A lone histidine sits among the leucines, valines and phenylalanines of a largely helical site on the target, a chemotaxis protein. Glutamines and glutamates add further polar patches. The starting design was a 71-residue minibinder that laid two helices against this surface.

Target sequence: MKTLPVEELRELLAAVSSHGDWHLLEIETDLQQTAFLLDEAIEKLGNSFMTVYAHLMEQQAAIQLLADAGKLQVEEVAQLQVFQDNIGQEVNKVVTGMQFQDMTNQLLQRTINRVHGLKMLLQELSSHQFPMSADDEKEEIRQFIRQLNQNFDQGSQHLTGSLRKSVSQQDMATGEIDLF

Starting binder sequence: MDDDDDDDDGSRRIARRSFRILELLSERYEFVYKILSKALDDVDDDDDDLKKELKYKLKKNSKFMRIVKSI

Backbone model:
Amino acid sequence: MKTLPVEELRELLAAVSSHGDWHLLEIETDLQQTAFLLDEAIEKLGNSFMTVYAHLMEQQAAIQLLADAGKLQVEEVAQLQVFQDNIGQEVNKVVTGMQFQDMTNQLLQRTINRVHGLKMLLQELSSHQFPMSADDEKEEIRQFIRQLNQNFDQGSQHLTGSLRKSVSQQDMATGEIDLF
Amino acid sequence: MDDDDDDDDGSRRIARRSFRILELLSERYEFVYKILSKALDDVDDDDDDLKKELKYKLKKNSKFMRIVKSI
Repeated sequence: MKTLPVEELRELLAAVSSHGDWHLLEIETDLQQTAFLLDEAIEKLGNSFMTVYAHLMEQQAAIQLLADAGKLQVEEVAQLQVFQDNIGQEVNKVVTGMQFQDMTNQLLQRTINRVHGLKMLLQELSSHQFPMSADDEKEEIRQFIRQLNQNFDQGSQHLTGSLRKSVSQQDMATGEIDLF
Repeated sequence: MDDDDDDDDGSRRIARRSFRILELLSERYEFVYKILSKALDDVDDDDDDLKKELKYKLKKNSKFMRIVKSI
């Protein structure tokens, strides 16, 4: 009971890191595609409103000819002006809001950054090389686990702003590393 | 809370305003359909150019009514 199962721990870390990295890549990709599709849909909607609004401007000119010829009642002219004013105001607000729709984009970008940060932490975990010496292996594993927990806590605190570079790697001075 | 203001979530605000725009557009196209139909019925039989123009504008109005409903 006093000896850590180093090989089983290494295999567990490799499996968690490999599967986690794959899932986080898929999540990052899906979020990026979601942001792209949302922006494209909003742009298409704005273009559709501008197309219909341009037709309303043409139609208003034709209706003005009927009004000038005395073929429209005063109530009809007034009602058309109310529609034109209300529609123009709402279209302008939508088009302007699309140019300044940064809150949803900011939230999506913050989420993407958090996913990317977790991906970087998992890649750091999977790339860490443990010495295979039997004597001091237990203490080195404990030190790595402590450092990993410290880095994870610091990374979680900083995921809102930026990704932090993690603990520096040791060289492979004594041999090759095979992480699967 | 009381009145509509500009601090709503951007996506939710766009959807709400889009629905309002579609309602206004539909009401206006229906109103114009009645106006153009009345004008077409009143046109002189001798004025083929005006009659043709009004029919074209009525057809285009109906096209855009369908476009609005498809959004």

All structures and changes in binding described here were computed, and none was checked by experiment. Each variant was made from the best design so far, the incumbent, and compared with it. Edits always refer to binder residues.

F64->N was predicted to impair binding severely. In the binder's second helix, F64 had rested against target V52 and H55. With a small polar amide replacing the ring, no reliable pose emerged, suggesting that this nonpolar contact helped seat the binder.

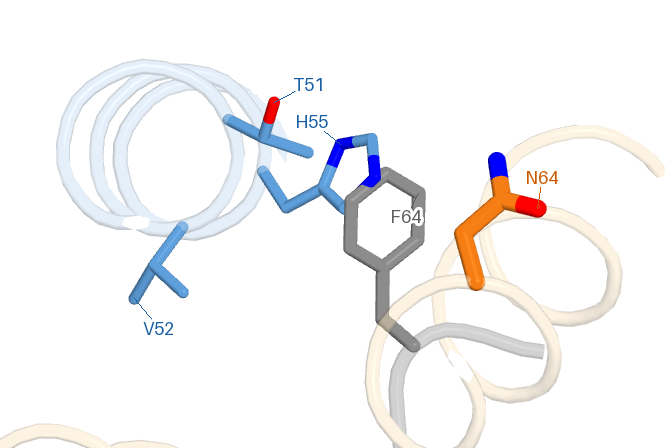
F64->N beside target T51, V52 and H55, with the old side chain gray, the new one orange and target residues blue. Here and below, any dashes link polar atoms that lie close in one sampled model; a bond that most other predictions lack is treated as absent in the text.

D9->T/S18->E/L24->H/E27->A, all in the first helix, was expected to hurt. D9 had no stable partner, while S18 had touched target F49, L24 target N86 and I87, and E27 target F83. The variant could not be placed confidently. A charge beside F49 may have been costly, but no edit was tested alone.

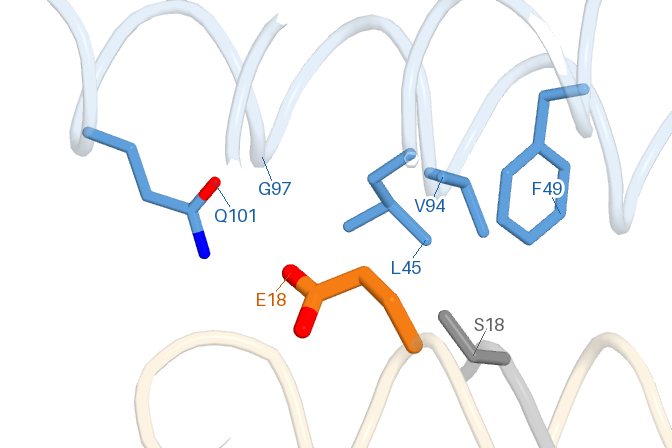
S18->E with target L45, F49, V94, G97 and Q101.

For L25->V/F64->L, the prediction was much weaker binding. L25, in the first helix, had contacted target V52, L56 and I87, so both edits shrank side chains near V52. Keeping them hydrophobic did not preserve a dependable pose, and their effects could not be separated.

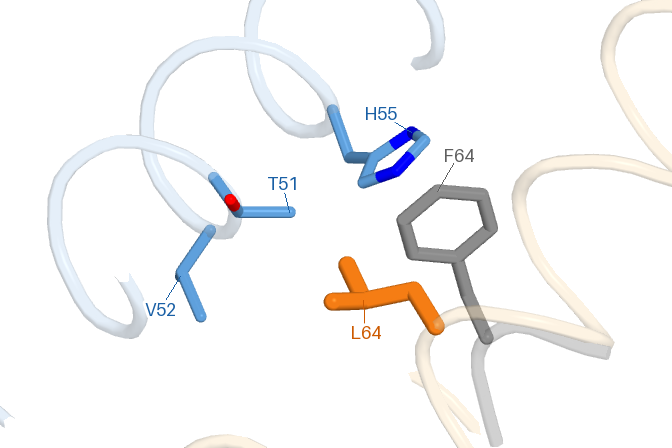
F64->L with target T51, V52 and H55.

F64->S was expected to hurt badly. Serine offers little surface for covering target V52 and H55, and the binder's placement again became uncertain.

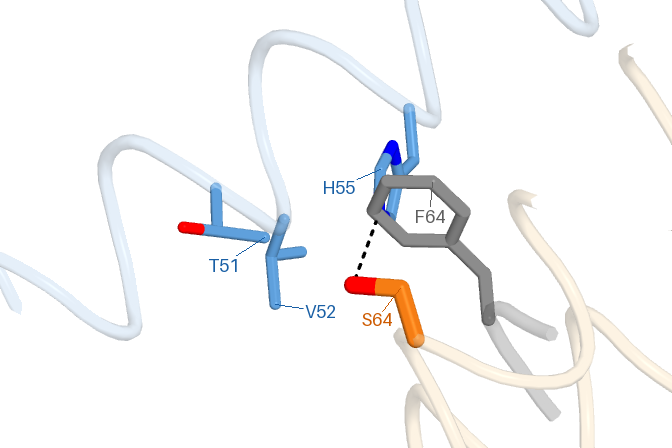
F64->S with target T51, V52 and H55.

L24->W brought a large predicted impairment. Leucine had lain against target N86 and I87, and the much bulkier indole may not have fitted there, although no trustworthy pose was available to show a clash.

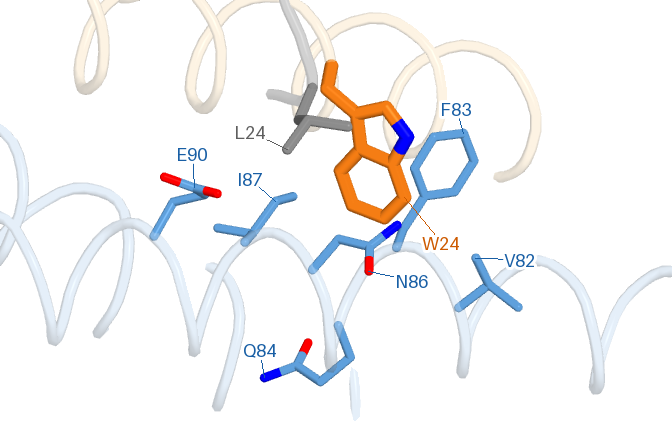
L24->W laid onto the earlier design's pose, near target F83, N86, I87 and E90.

E53->L/K57->H was predicted to improve binding and became the incumbent. Both positions lay in the second helix. Neither residue at 53 touched the target consistently, and histidine met target A62 as lysine had. Binder I14 picked up target G97, but the contacts did not clearly explain the gain.

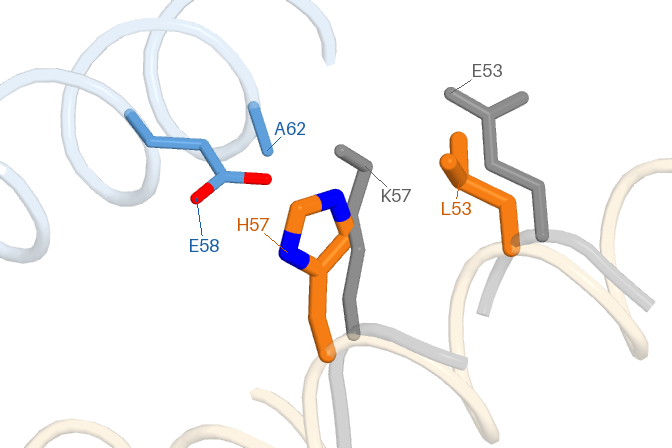
K57->H and E53->L with target E58 and A62.

L25->A was expected to help and was also carried forward. Alanine only grazed target V52, L56 and I87, which leucine had pressed against. Nearby, binder R28 exchanged contact with target L56 for L80, and a hydrogen bond to Q59 for one to Q84. The smaller side chain perhaps let the helix settle more comfortably.

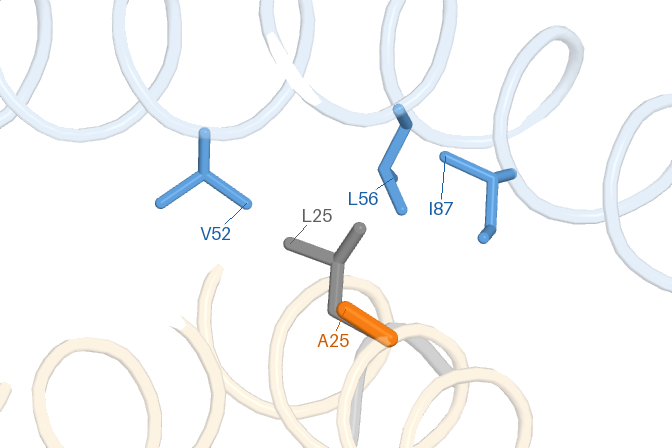
L25->A with target V52, L56 and I87.

With F31->L/L53->R, predicted binding fell sharply. In the first helix, leucine kept the ring's contacts with target Q79, L80 and F83 but missed E76, while the arginine reached target L65. Binder R17, L22 and R28 lost links to target V94, F49 and Q60, respectively. Either edit could have disturbed the fit.

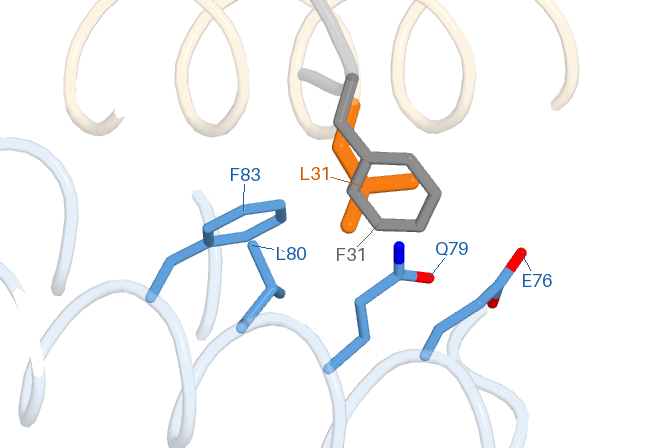
F31->L with target E76, Q79, L80 and F83.

F64->N, now made in the updated incumbent, was expected to hurt. This time a pose was retained: asparagine touched target H55 and hydrogen-bonded to E58, but gave up T51 and V52. A polar bond apparently could not replace the ring's broad coverage.

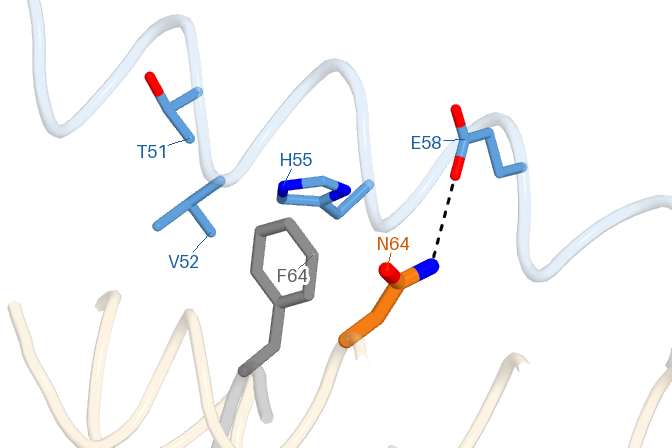
F64->N with target T51, V52, H55 and E58.

D9->E/Y29->F was predicted to impair binding greatly. Position 9 remained without a steady partner. In the first helix, Y29 had hydrogen-bonded to target H55, whereas phenylalanine, lacking the hydroxyl, left H55 and lay against L56 and Q59. The pose shifted, and binder F64 and V68 lost target V52. The missing bond was a plausible cause, though it was not isolated.

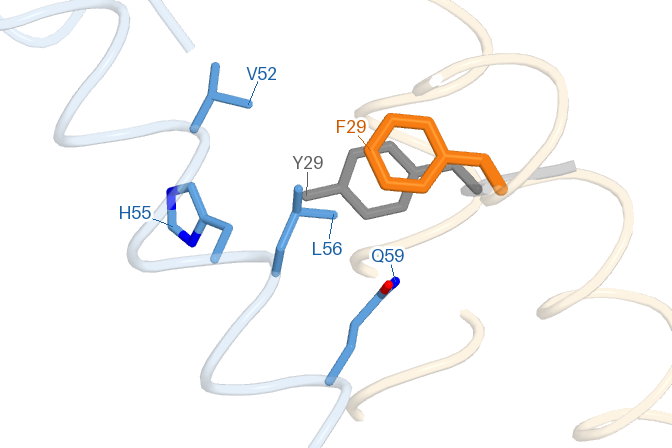
Y29->F with target V52, H55, L56 and Q59.

I35->M/L36->Y left predicted binding about the same, so the incumbent stayed. Late in the first helix, methionine kept target L72, E76 and L80 and added I63. Tyrosine also reached I63, where leucine had only brushed L66. Losses elsewhere, including binder F64's contact with target V52, may have offset these additions.

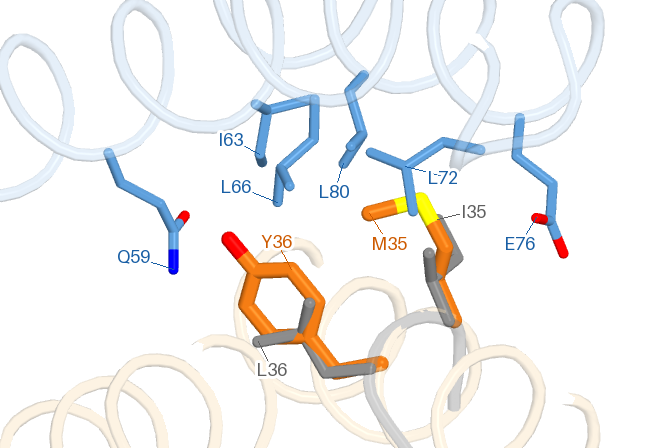
I35->M and L36->Y with target I63, L66, L72, E76 and L80.

D7->P/R17->H/S18->I/I21->M was expected to help, and all four edits were kept. Position 7, in a loop, stayed clear of the target. In the first helix, histidine hydrogen-bonded to target E90 and still touched K93, probably with less charge repulsion than arginine. Isoleucine extended serine's contact with target F49 to L45 and V94, filling a hydrophobic patch. Methionine kept target F49 and E90 while trading V91 and V94 for Y53 and L56. The credit belonged to the set as a whole.

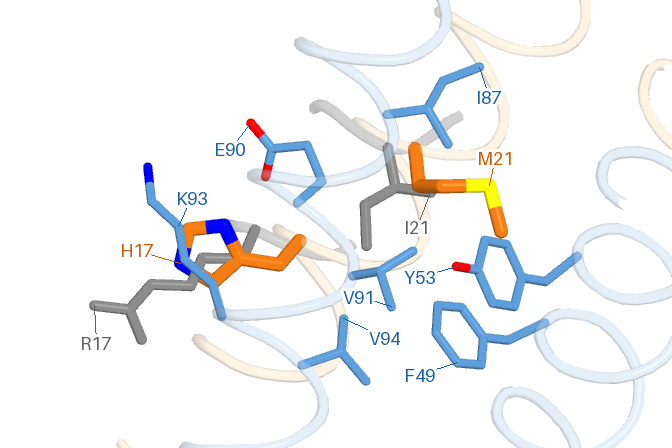
I21->M and R17->H with target F49, Y53, E90, K93 and V94.

L24->V/E27->N/F31->V/L54->I made no clear predicted difference and was not adopted. V24 held target I87 and swapped N86 for F83, N27 stayed on F83, and V31 retained only L80 and F83. In the second helix, I54 met target L66 as leucine had. The surface around F83 seemed to tolerate smaller side chains.

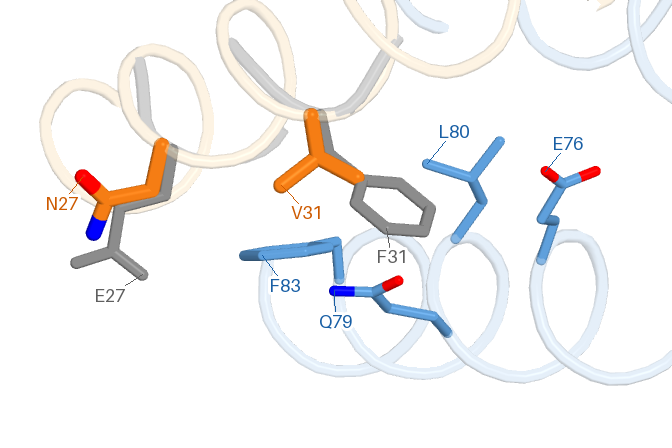
F31->V and E27->N with target E76, Q79, L80 and F83.

R20->N/R28->M/V32->T/K38->Q, along the first helix, was predicted to impair binding. N20 still touched target E90, and T32 still touched Q59 and I63. Methionine, however, kept target F83 without arginine's hydrogen bonds to Q59 and Q60, and glutamine lost lysine's salt bridge to target E76. Those polar losses were the likeliest explanation.

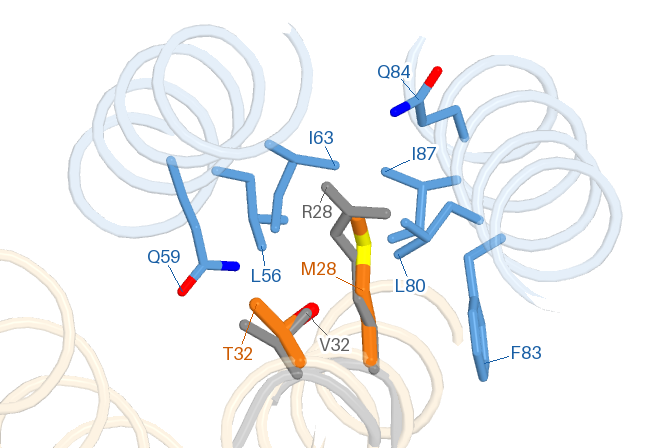
R28->M and V32->T with target Q59, I63 and F83.

A25->V was expected to hurt. Valine added target I87 to alanine's contact with L56, but binder I14 lost target I42, and binder I18 lost L45 and F49. As with leucine, extra bulk here may have kept the helix from lying closely against the target.

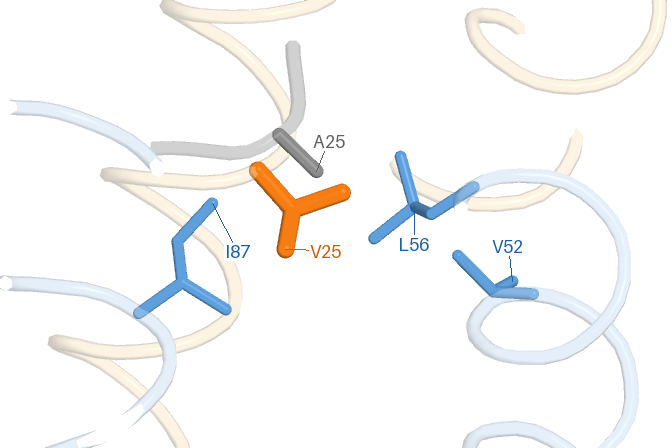
A25->V with target V52, L56 and I87.

For V32->I/V43->L, weaker binding was predicted. Isoleucine added target L80 to valine's contacts with Q59 and I63, and the loop leucine just reached target K71. Meanwhile, the salt bridge from binder K38 to target E76 disappeared, possibly outweighing the added packing.

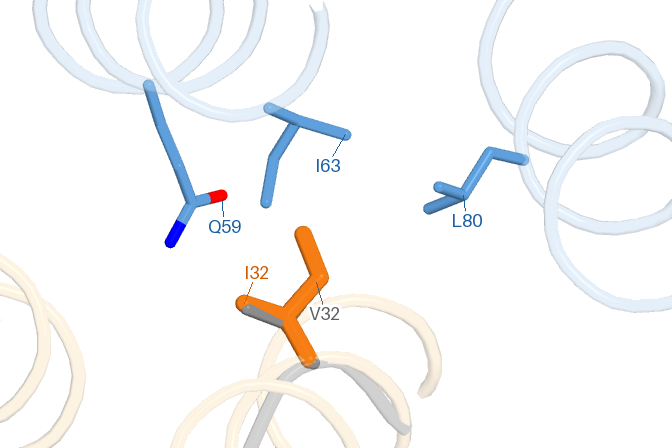
V32->I with target Q59, I63 and L80.

F31->L/K38->R was expected neither to help nor to hurt, leaving the incumbent in place. Leucine again lost target E76. Arginine preserved the salt bridge to E76, touched target Q73 and hydrogen-bonded to the backbone of K71. This hinted that L53->R had contributed to the earlier setback involving F31->L, although arginine at 38 might instead have compensated here.

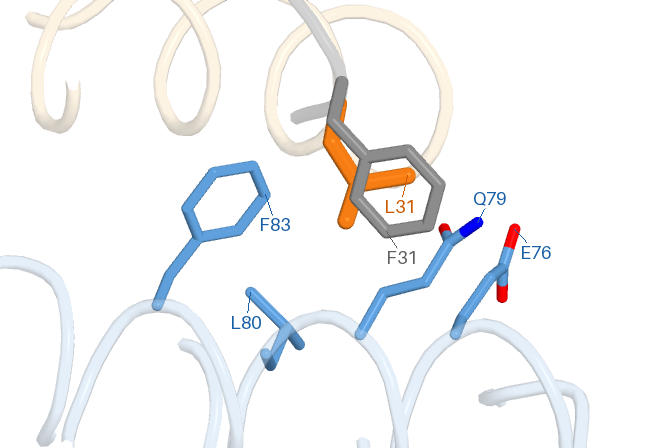
F31->L with target E76, Q79, L80 and F83.

The best design overall carried D7->P/R17->H/S18->I/I21->M/L25->A/E53->L/K57->H. It had a confidently modelled interface and was predicted to bind far better than the starting design.

Final binder sequence: MDDDDDPDDGSRRIARHIFRMLELASERYEFVYKILSKALDDVDDDDDDLKKLLKYHLKKNSKFMRIVKSI

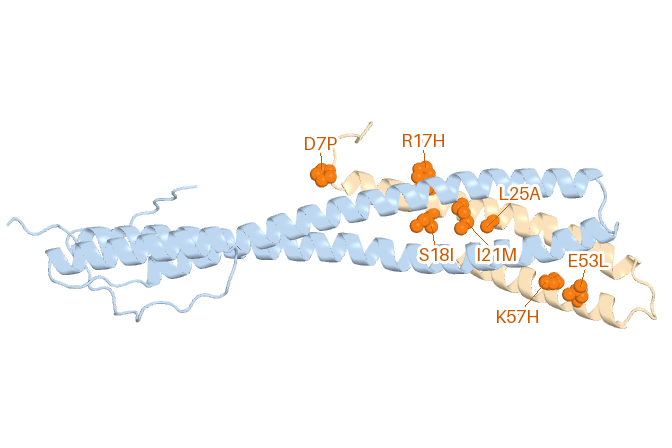
The whole final complex, with the target pale blue, the binder pale orange and side chains that differ from the start as orange spheres.

For this target, the predictions favored a long helix combining close hydrophobic packing with a few well-placed polar groups, supported by a second helix. The clearest preferences, from single edits, were phenylalanine at binder position 64, covering target T51, V52 and H55, and alanine at 25, facing L56. Small polar residues at 64, larger residues at 25 and tryptophan at 24 were all disfavored.

Evidence from combined edits favored hydrophobic side chains at binder positions 18 and 21 around target F49, and histidine at 17 beside E90 and K93. It also supported keeping tyrosine at 29 for target H55, arginine at 28 for Q59 and Q60, and a positive charge at 38 for E76. Positions 27, 31, 35 and 36 appeared more permissive. Added bulk was best avoided wherever it came at the expense of these polar links or the packing around F49.